The starting design is a 70-residue helical minibinder directed against an anti-sigma factor antagonist from Actinomycetes.

Starting binder: PSLEEIKRRILREYGEEKLEKFEEMAEEIEEGPKNEEAYIDVLLEILDEFEDISQDFFLMLVEFFRERFQ

Target: MPAADQNATPPGFGITLDTDATEPRVVVTGELDLLTSPQLQEALAGLIADKRAQRVVADLTGVTFFDSSALNVVLRAQRQAGEQDVELAVVPSPAVSRVIELTGVAEHLSVSEDPQA

The predicted pose of the binder on its target:
């Protein structure tokens, strides 16, 4: 485990919640892996569980690395969203798109090119 | 990837108990439905059974099972 990832500084990995929008958003920058994906898991679970939300946006456009642990988080969030009648929209970066393509899950996810203009 | 190559890697990296789980999983998938929901369940099961799976091995397993859903 790289030392920088144990107490990651804000410039390396970042996660921001935008709950003032009509569609709550989580914006992620940096690497999503085993060490960082739990933060995304918590954020998505919380936004989806909020009964006022009808659509939650995971803005992953700033994600530079996306592995199986990150995919696990997204797939489970999608299942939670479906159970609660919440739409989970995913906006990928090239790294995220590559994993989505290699695993063939695009039809299962609501993949969006632009969360909003 | 061949089934035998996958089994050897599982045995080497995870042991006999995990190999038995993989074999049960593969049999259930072969006998079960081949729709999108079933495929997603397979992906989630891989991630549950193989904690800390490397990206290359994860994609190897995905390629193996995805062909069975064609």
């Amino acid at each position: 485990m790289p030392a920088a990832d144990q107490n990651a500084t804000p410039p390396g990995f970042g996660i921001t919640l935008d709950t003032d929008a009509t569609e709550p958003r989580v914006v992620v920058t940096g690497e999503l892996d085993l060490l960082t994906s739990p933060q995304l898991q918590e954020a998505l679970a919380g936004l989806i569980a909020d009964k006022r939300a009808q659509r939650v946006v995971a803005d992953l456009t700033g994600v530079t690395f996306f592995d199986s642990s990150a995919l696990n988080v997204v797939l489970r969030a999608q299942r939670q969203a479906g159970e609660q009648d919440v739409e989970l929209a995913v906006v990928p970066s090239p790294a995220v798109s590559r994993v989505i393509e290699l695993t063939g899950v695009a039809e299962h996810l609501s993949v969006s090119e632009d969360p909003q203009a | 990837p061949s089934l035998e190559e996958i089994k050897r890697r599982i045995l080497r990296e995870y042991g006999e108990e995990k190999l038995e789980k993989f074999e049960e999983m593969a049999e259930e998938i072969e006998e079960g439905p081949k729709n999108e929901e079933a495929y997603i369940d397979v992906l989630l099961e891989i991630l549950d059974e193989f904690e800390d799976i490397s990206q290359d091995f994860f994609l190897m397993l995905v390629e193996f099972f995805r062909e069975r859903f064609q």

All structures here are computed, as is every verdict on whether a mutation strengthens, weakens or maintains binding; nothing is measured.

The binder engages through its third and fourth helices. On helix 3, Ile40, Leu43, Leu44 and Leu47 form a hydrophobic strip running from target Val105 and His108, across Leu75, to Ser68 and Asn72. Beside it, binder Asp41 and Asp48 pair with target Arg79 and Arg76. Helix 4 sets Phe58 against target Leu71, while its Leu59, Val62 and Arg66 cover target Leu102 and Thr103. Each step mutates the working design, the best found so far, which is replaced only by a variant that ranks better.

## Step 1: F58M

Binder Phe58, which rests against target Ser68 and Leu71, becomes methionine. Predicted affinity decreases. Met58 keeps the Ser68 contact but loses Leu71, and several other contacts rearrange. A flexible chain probably fills this space less well than a broad ring.

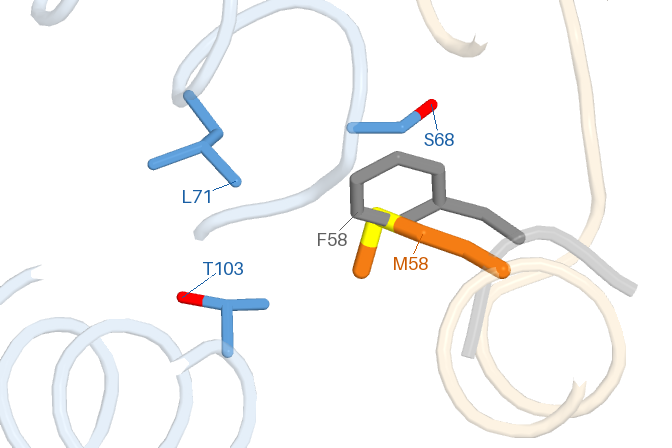
F58M is shown with the old side chain in gray, the new one in orange, and target Ser68, Leu71 and Thr103 in blue. Each close-up shows one of several predicted models, with close polar atoms joined by dashes; the text follows the consensus of the predictions, so the two can differ.

## Step 2: I40L+D48W+R66H

Binder Ile40 touches target Val105 and His108, Asp48 pairs with target Arg76, and Arg66 hydrogen-bonds to the target backbone at Glu101 and Leu102. With all three replaced, the variant ranks far worse and cannot be placed reliably. The lost salt bridge may contribute, but the mutations' effects cannot be separated.

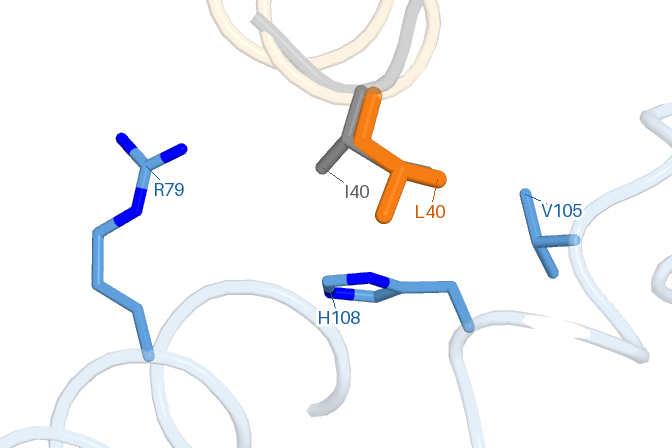
I40L is overlaid on the earlier pose beside target Arg79, Val105 and His108.

## Step 3: L44Q

Glutamine replaces binder Leu44, which lies on target Leu75 and Arg76. The result ranks worse. Gln44 still touches Leu75 and hydrogen-bonds to its backbone and to target Arg79, but binder Leu43 loses its Leu75 contact. The new bonds apparently do not repay the cost of burying a polar amide.

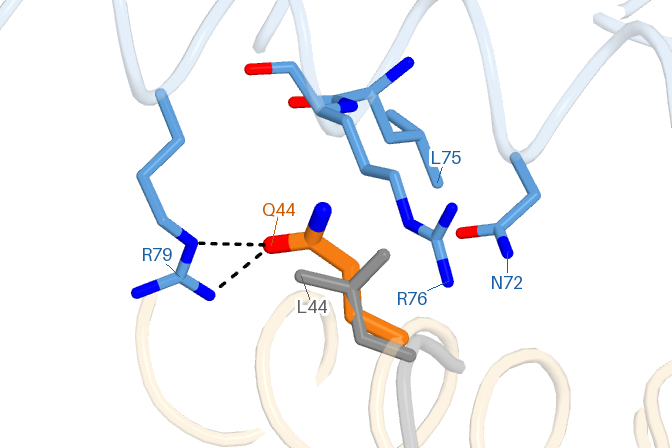
L44Q appears with target Asn72, Leu75, Arg76 and Arg79.

## Step 4: D41E

Binder Asp41, the partner of target Arg79, is lengthened to glutamate. Predicted affinity is essentially unchanged, so aspartate stays. Glu41 forms the same salt bridge, suggesting that either acid has adequate reach.

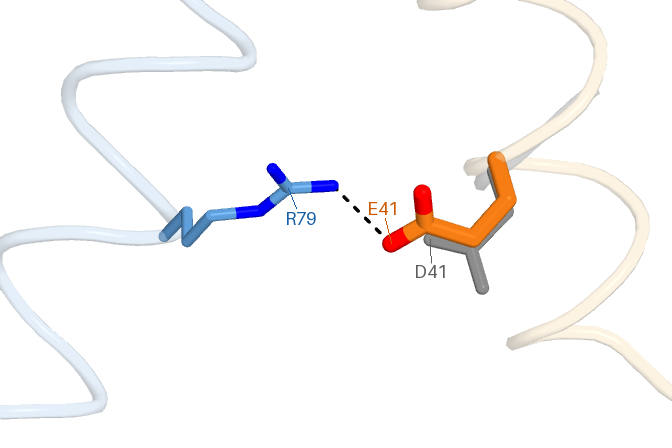
D41E is drawn beside target Arg79.

## Step 5: E36D+D52V+R66H

Binder Glu36 contacts target Glu107 and His108, loop residue Asp52 grazes target Leu34, and Arg66 bonds to the target backbone. Mutating them together lowers predicted affinity. Asp36 sits near the like charge of Glu107, Val52 remains marginal, and His66 loses the backbone bonds. Repulsion and lost hydrogen bonds are possible causes, though neither is isolated.

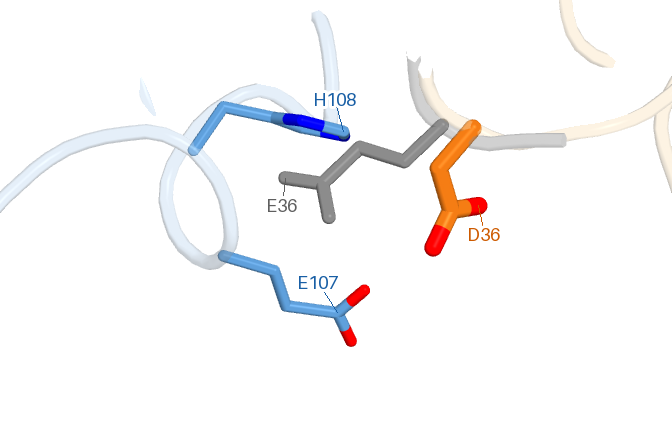
E36D is shown with target Glu107 and His108.

## Step 6: D41F+L43D+L44V

These mutations alter binder Asp41, paired with target Arg79, and the two leucines covering target Leu75. Predicted affinity decreases sharply, and no trustworthy complex emerges. Removing a salt bridge while charging and thinning the hydrophobic strip plausibly undermines the center of the interface.

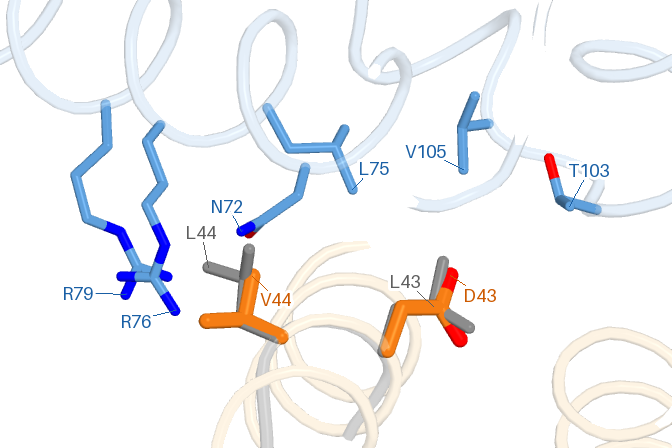
L44V and L43D are superimposed on the earlier pose near target Leu75, Arg76, Thr103 and Val105.

## Step 7: L47I

Binder Leu47, against target Ser68 and Asn72, becomes its isomer isoleucine. The variant ranks better and becomes the working design. Ile47 touches the same two residues, so its contacts do not explain the gain. Elsewhere, binder Glu36 loses contact with target Glu107.

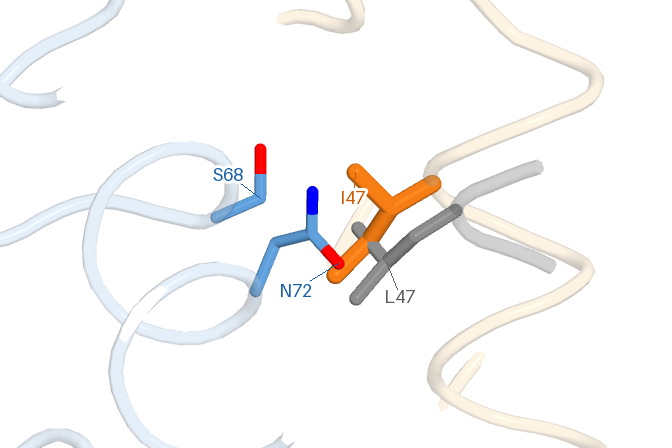
L47I appears beside target Ser68 and Asn72.

## Step 8: L59F

Phenylalanine takes the place of binder Leu59, which leans on target Leu102. The ranking holds about level, and the mutation is not kept. The ring also reaches target Thr103, but binder Gln55 loses its hydrogen bond to the backbone of target Ser68, perhaps offsetting the added packing.

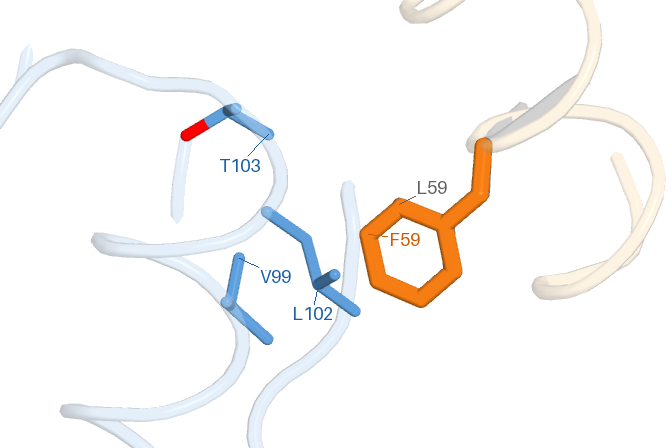
L59F is drawn with target Val99, Leu102 and Thr103.

## Step 9: L43I+L59P+R66Q

Binder Leu43 touches target Leu75, while Leu59 and Arg66 both engage target Leu102. The triple mutant ranks far worse, with no dependable pose. Proline is a natural suspect because it interrupts helical hydrogen bonding, although it is not tested alone.

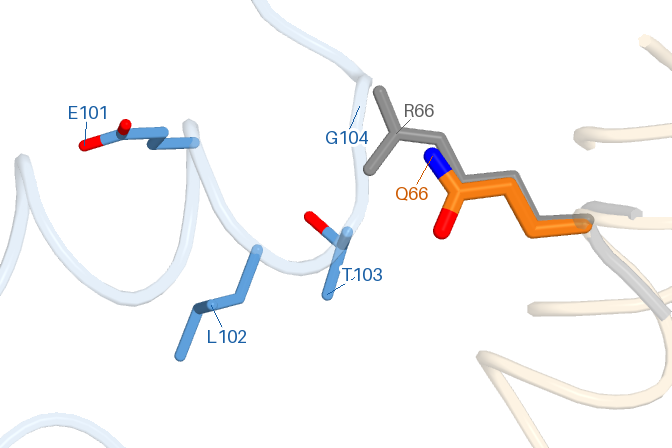
R66Q is laid onto the earlier pose beside target Glu101, Leu102, Thr103 and Gly104.

## Step 10: I47A

Binder Ile47, touching target Ser68 and Asn72, is trimmed to alanine. Predicted affinity hardly moves, and isoleucine remains. Ala47 keeps both contacts, and binder Leu44 gains a backbone hydrogen bond to target Asn72 as binder Gln55 loses its bond. Bulk seems dispensable at position 47.

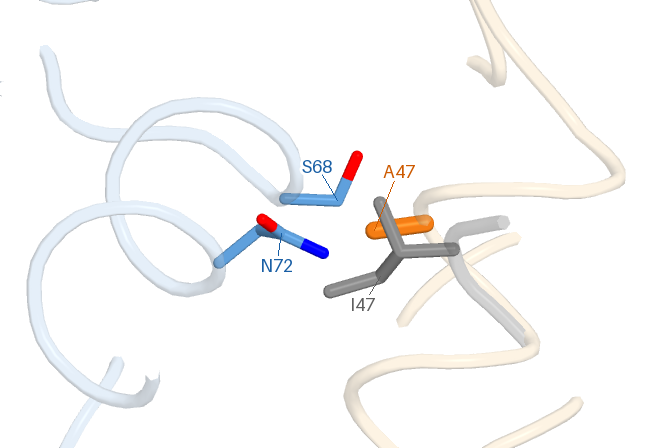
I47A is shown against target Ser68 and Asn72.

## Step 11: L44A

Alanine replaces binder Leu44, which now spans target Asn72, Leu75 and Arg76. A large decrease in predicted affinity follows. Ala44 makes no persistent contact with the target. Together with the glutamine result, this suggests that the site needs both size and nonpolar character.

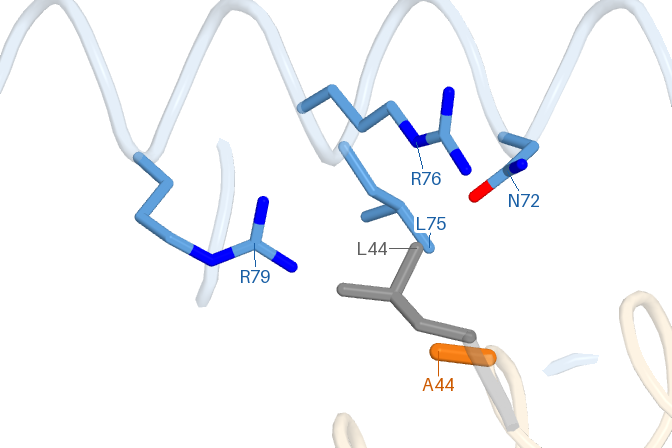
L44A appears among target Asn72, Leu75, Arg76 and Arg79.

## Step 12: E37I+D48Q+L59A

Binder Glu37 brushes target Arg79, Asp48 pairs with target Arg76, and Leu59 covers target Leu102. Their joint replacement ranks far worse. Ile37 stays peripheral, Gln48 forfeits the salt bridge, Ala59 has no stable contact, and binder Gln55 disengages. The combined loss of charge pairing and packing is the likely cause.

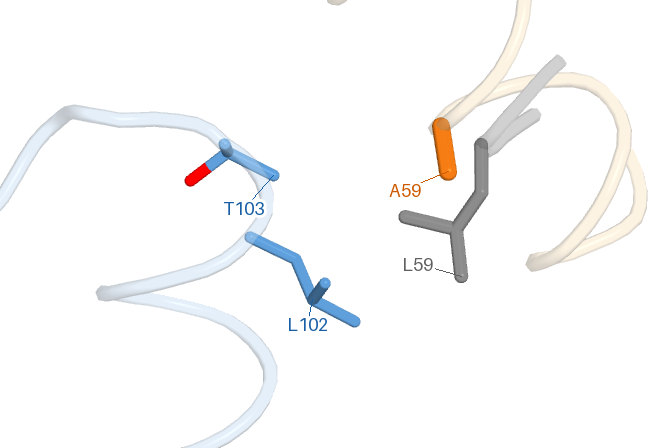
L59A is drawn beside target Leu102 and Thr103.

## Step 13: E36D+L43I+R66Y

Before mutation, binder Glu36 hydrogen-bonds to target His108, Leu43 meets target Leu75, and Arg66 holds the target backbone. The variant ranks about the same and is set aside. Ile43 preserves the Leu75 contact, while Asp36 approaches target Glu107 and Tyr66 only skims target Thr103 and Gly104. The lost hydrogen bonds may matter little, unless another change compensates.

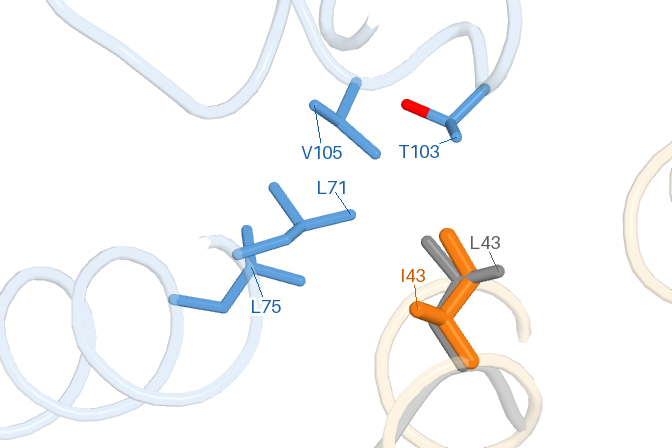
L43I is shown with target Leu71, Leu75, Thr103 and Val105.

## Step 14: D48H+I53A+F58N

Binder Asp48 pairs with target Arg76, loop residue Ile53 grazes target Ser68, and Phe58 sits on target Ser68, Leu71 and Thr103. Changing all three greatly decreases predicted affinity and leaves the pose uncertain. Losing the aromatic ring and the salt bridge together probably removes too much support.

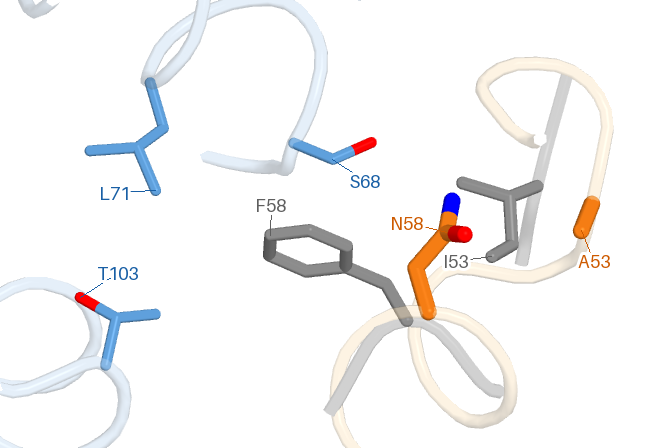
F58N and I53A are overlaid on the earlier pose near target Ser68, Leu71 and Thr103.

## Step 15: L44Y+Q55E+F58S

This step alters binder Leu44 on target Leu75, Gln55 on target Asp67, and Phe58 on target Leu71. The variant ranks far worse and has no convincing placement. Tyrosine may crowd its site, glutamate may repel Asp67, and serine may leave a cavity, but their shares are unknown.

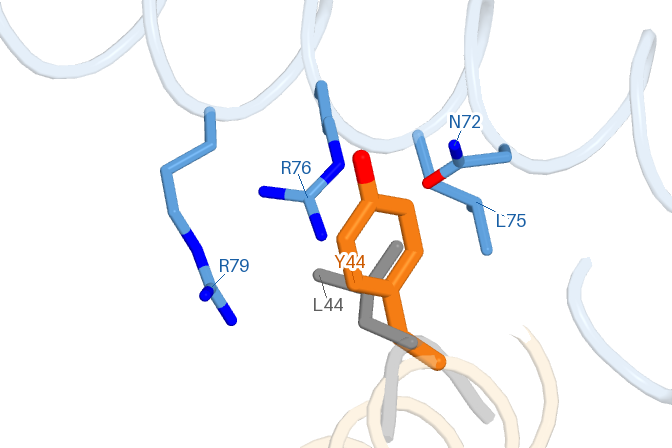
L44Y is superimposed on the earlier pose beside target Asn72, Leu75, Arg76 and Arg79.

## Step 16: D52G+L59F+R68Q

Binder Asp52 now touches target Leu34, Leu59 rests on target Leu102, and binder Arg68 has no lasting target contact. Predicted affinity increases, and all three mutations enter the working design. Phe59 spans target Val99 and Leu102, Gly52 scarcely reaches Leu34, and Gln68 stays off the interface. Since L59F alone is neutral, the gain appears to require at least one companion mutation; glycine might loosen the loop and let helix 4 settle.

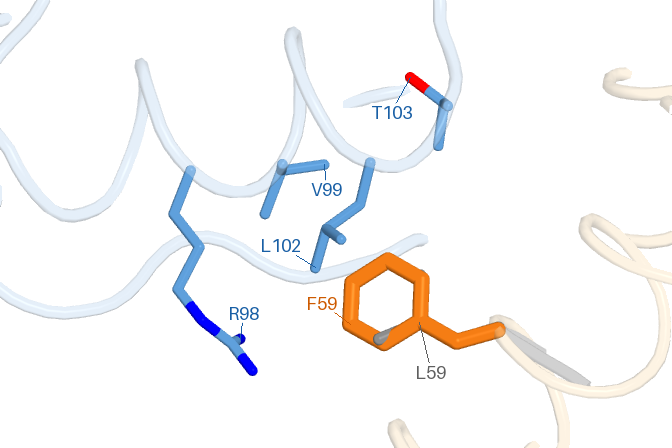
L59F appears with target Arg98, Val99, Leu102 and Thr103.

## Step 17: E36G

Glycine replaces binder Glu36, which hydrogen-bonds to target His108. Predicted affinity stays comparable, so glutamate is retained. Gly36 nearly loses touch with His108, while binder Glu37 and Ile40 gain contacts with target Arg79. The His108 bonds seem expendable or readily compensated.

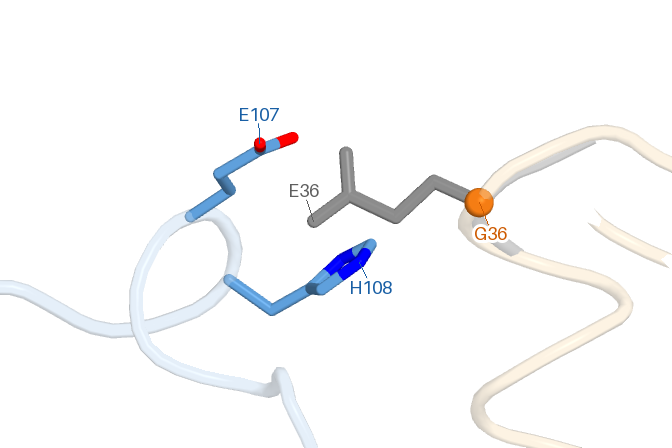
E36G is drawn near target Glu107 and His108.

## Step 18: Y39M+Q55I+R66K

Binder Tyr39, Gln55 and Arg66 hydrogen-bond to the target backbone at Thr103, Phe66 and Leu102, respectively. Once they are replaced, the design ranks far worse. Met39 now meets target His108, Ile55 lies on target Leu102 and Thr103, and Lys66 pairs with target Glu107. Such different partners suggest that the binder slides into a poorer position, with its Phe58 and Phe59 losing some packing.

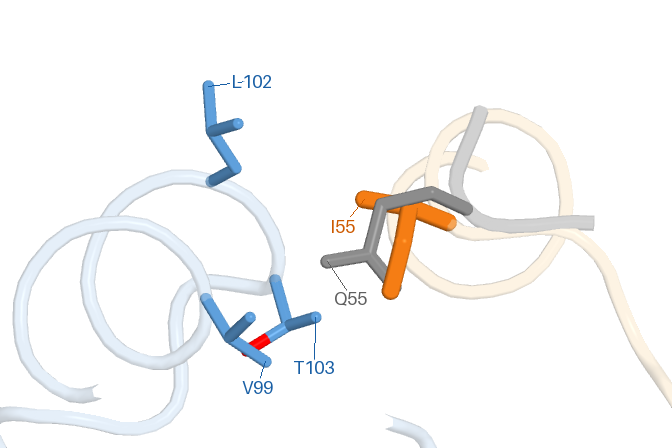
Q55I is shown by target Val99, Leu102 and Thr103, with the old binder laid onto the new pose.

## Step 19: E36G+I47M+Q55N

Binder Glu36 engages target His108, Ile47 touches target Ser68 and Asn72, and Gln55 contacts target Phe66 and Asp67. Predicted affinity decreases steeply. Gly36 only brushes His108 and Met47 keeps both neighbors, while Asn55 retains Asp67 but loses the bond to the Phe66 backbone. Because E36G alone is neutral, the longer methionine, the shorter amide or the combination is probably responsible.

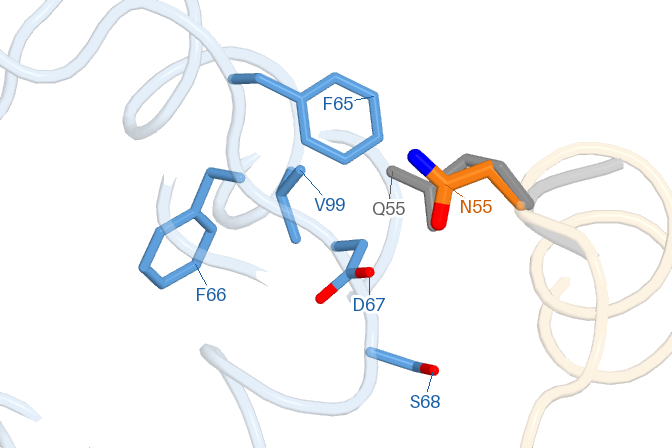
Q55N appears beside target Phe66, Asp67 and Ser68.

## The resulting design and the target's preferences

The best design overall comes from step 16. It carries L47I+D52G+L59F+R68Q, ranks better than the start and has a confidently predicted interface.

Final binder: PSLEEIKRRILREYGEEKLEKFEEMAEEIEEGPKNEEAYIDVLLEIIDEFEGISQDFFFMLVEFFREQFQ

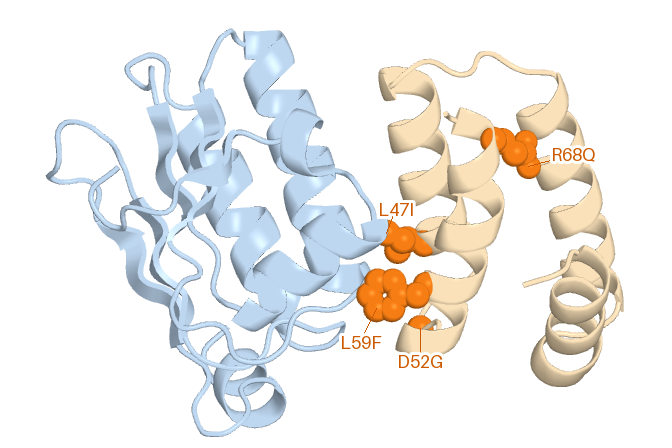
The final complex shows the target in pale blue and the binder in pale orange, with mutated side chains as orange spheres.

The predictions favor a hydrophobic center with polar partners at its edges. The clearest requirements are a leucine-sized nonpolar side chain at binder position 44, over target Leu75, and an aromatic ring at 58, over target Leu71. Aliphatic residues at binder positions 40, 43 and 62 complete this surface. Position 47 does well with isoleucine or alanine, and 59 with leucine or phenylalanine, the latter ranking best alongside Gly52 and Gln68.

At the edges, the favored designs keep an acid at binder position 41 facing target Arg79, Asp48 facing target Arg76, and Tyr39 and Gln55 reaching the target backbone, although the last three are tested only in combinations. Binder positions 36 and 66 appear more permissive. The models argue against shrinking position 44, making it polar or removing the ring at 58, and more tentatively against a charge within the hydrophobic strip, a proline in helix 4, or the loss of several polar anchors at once.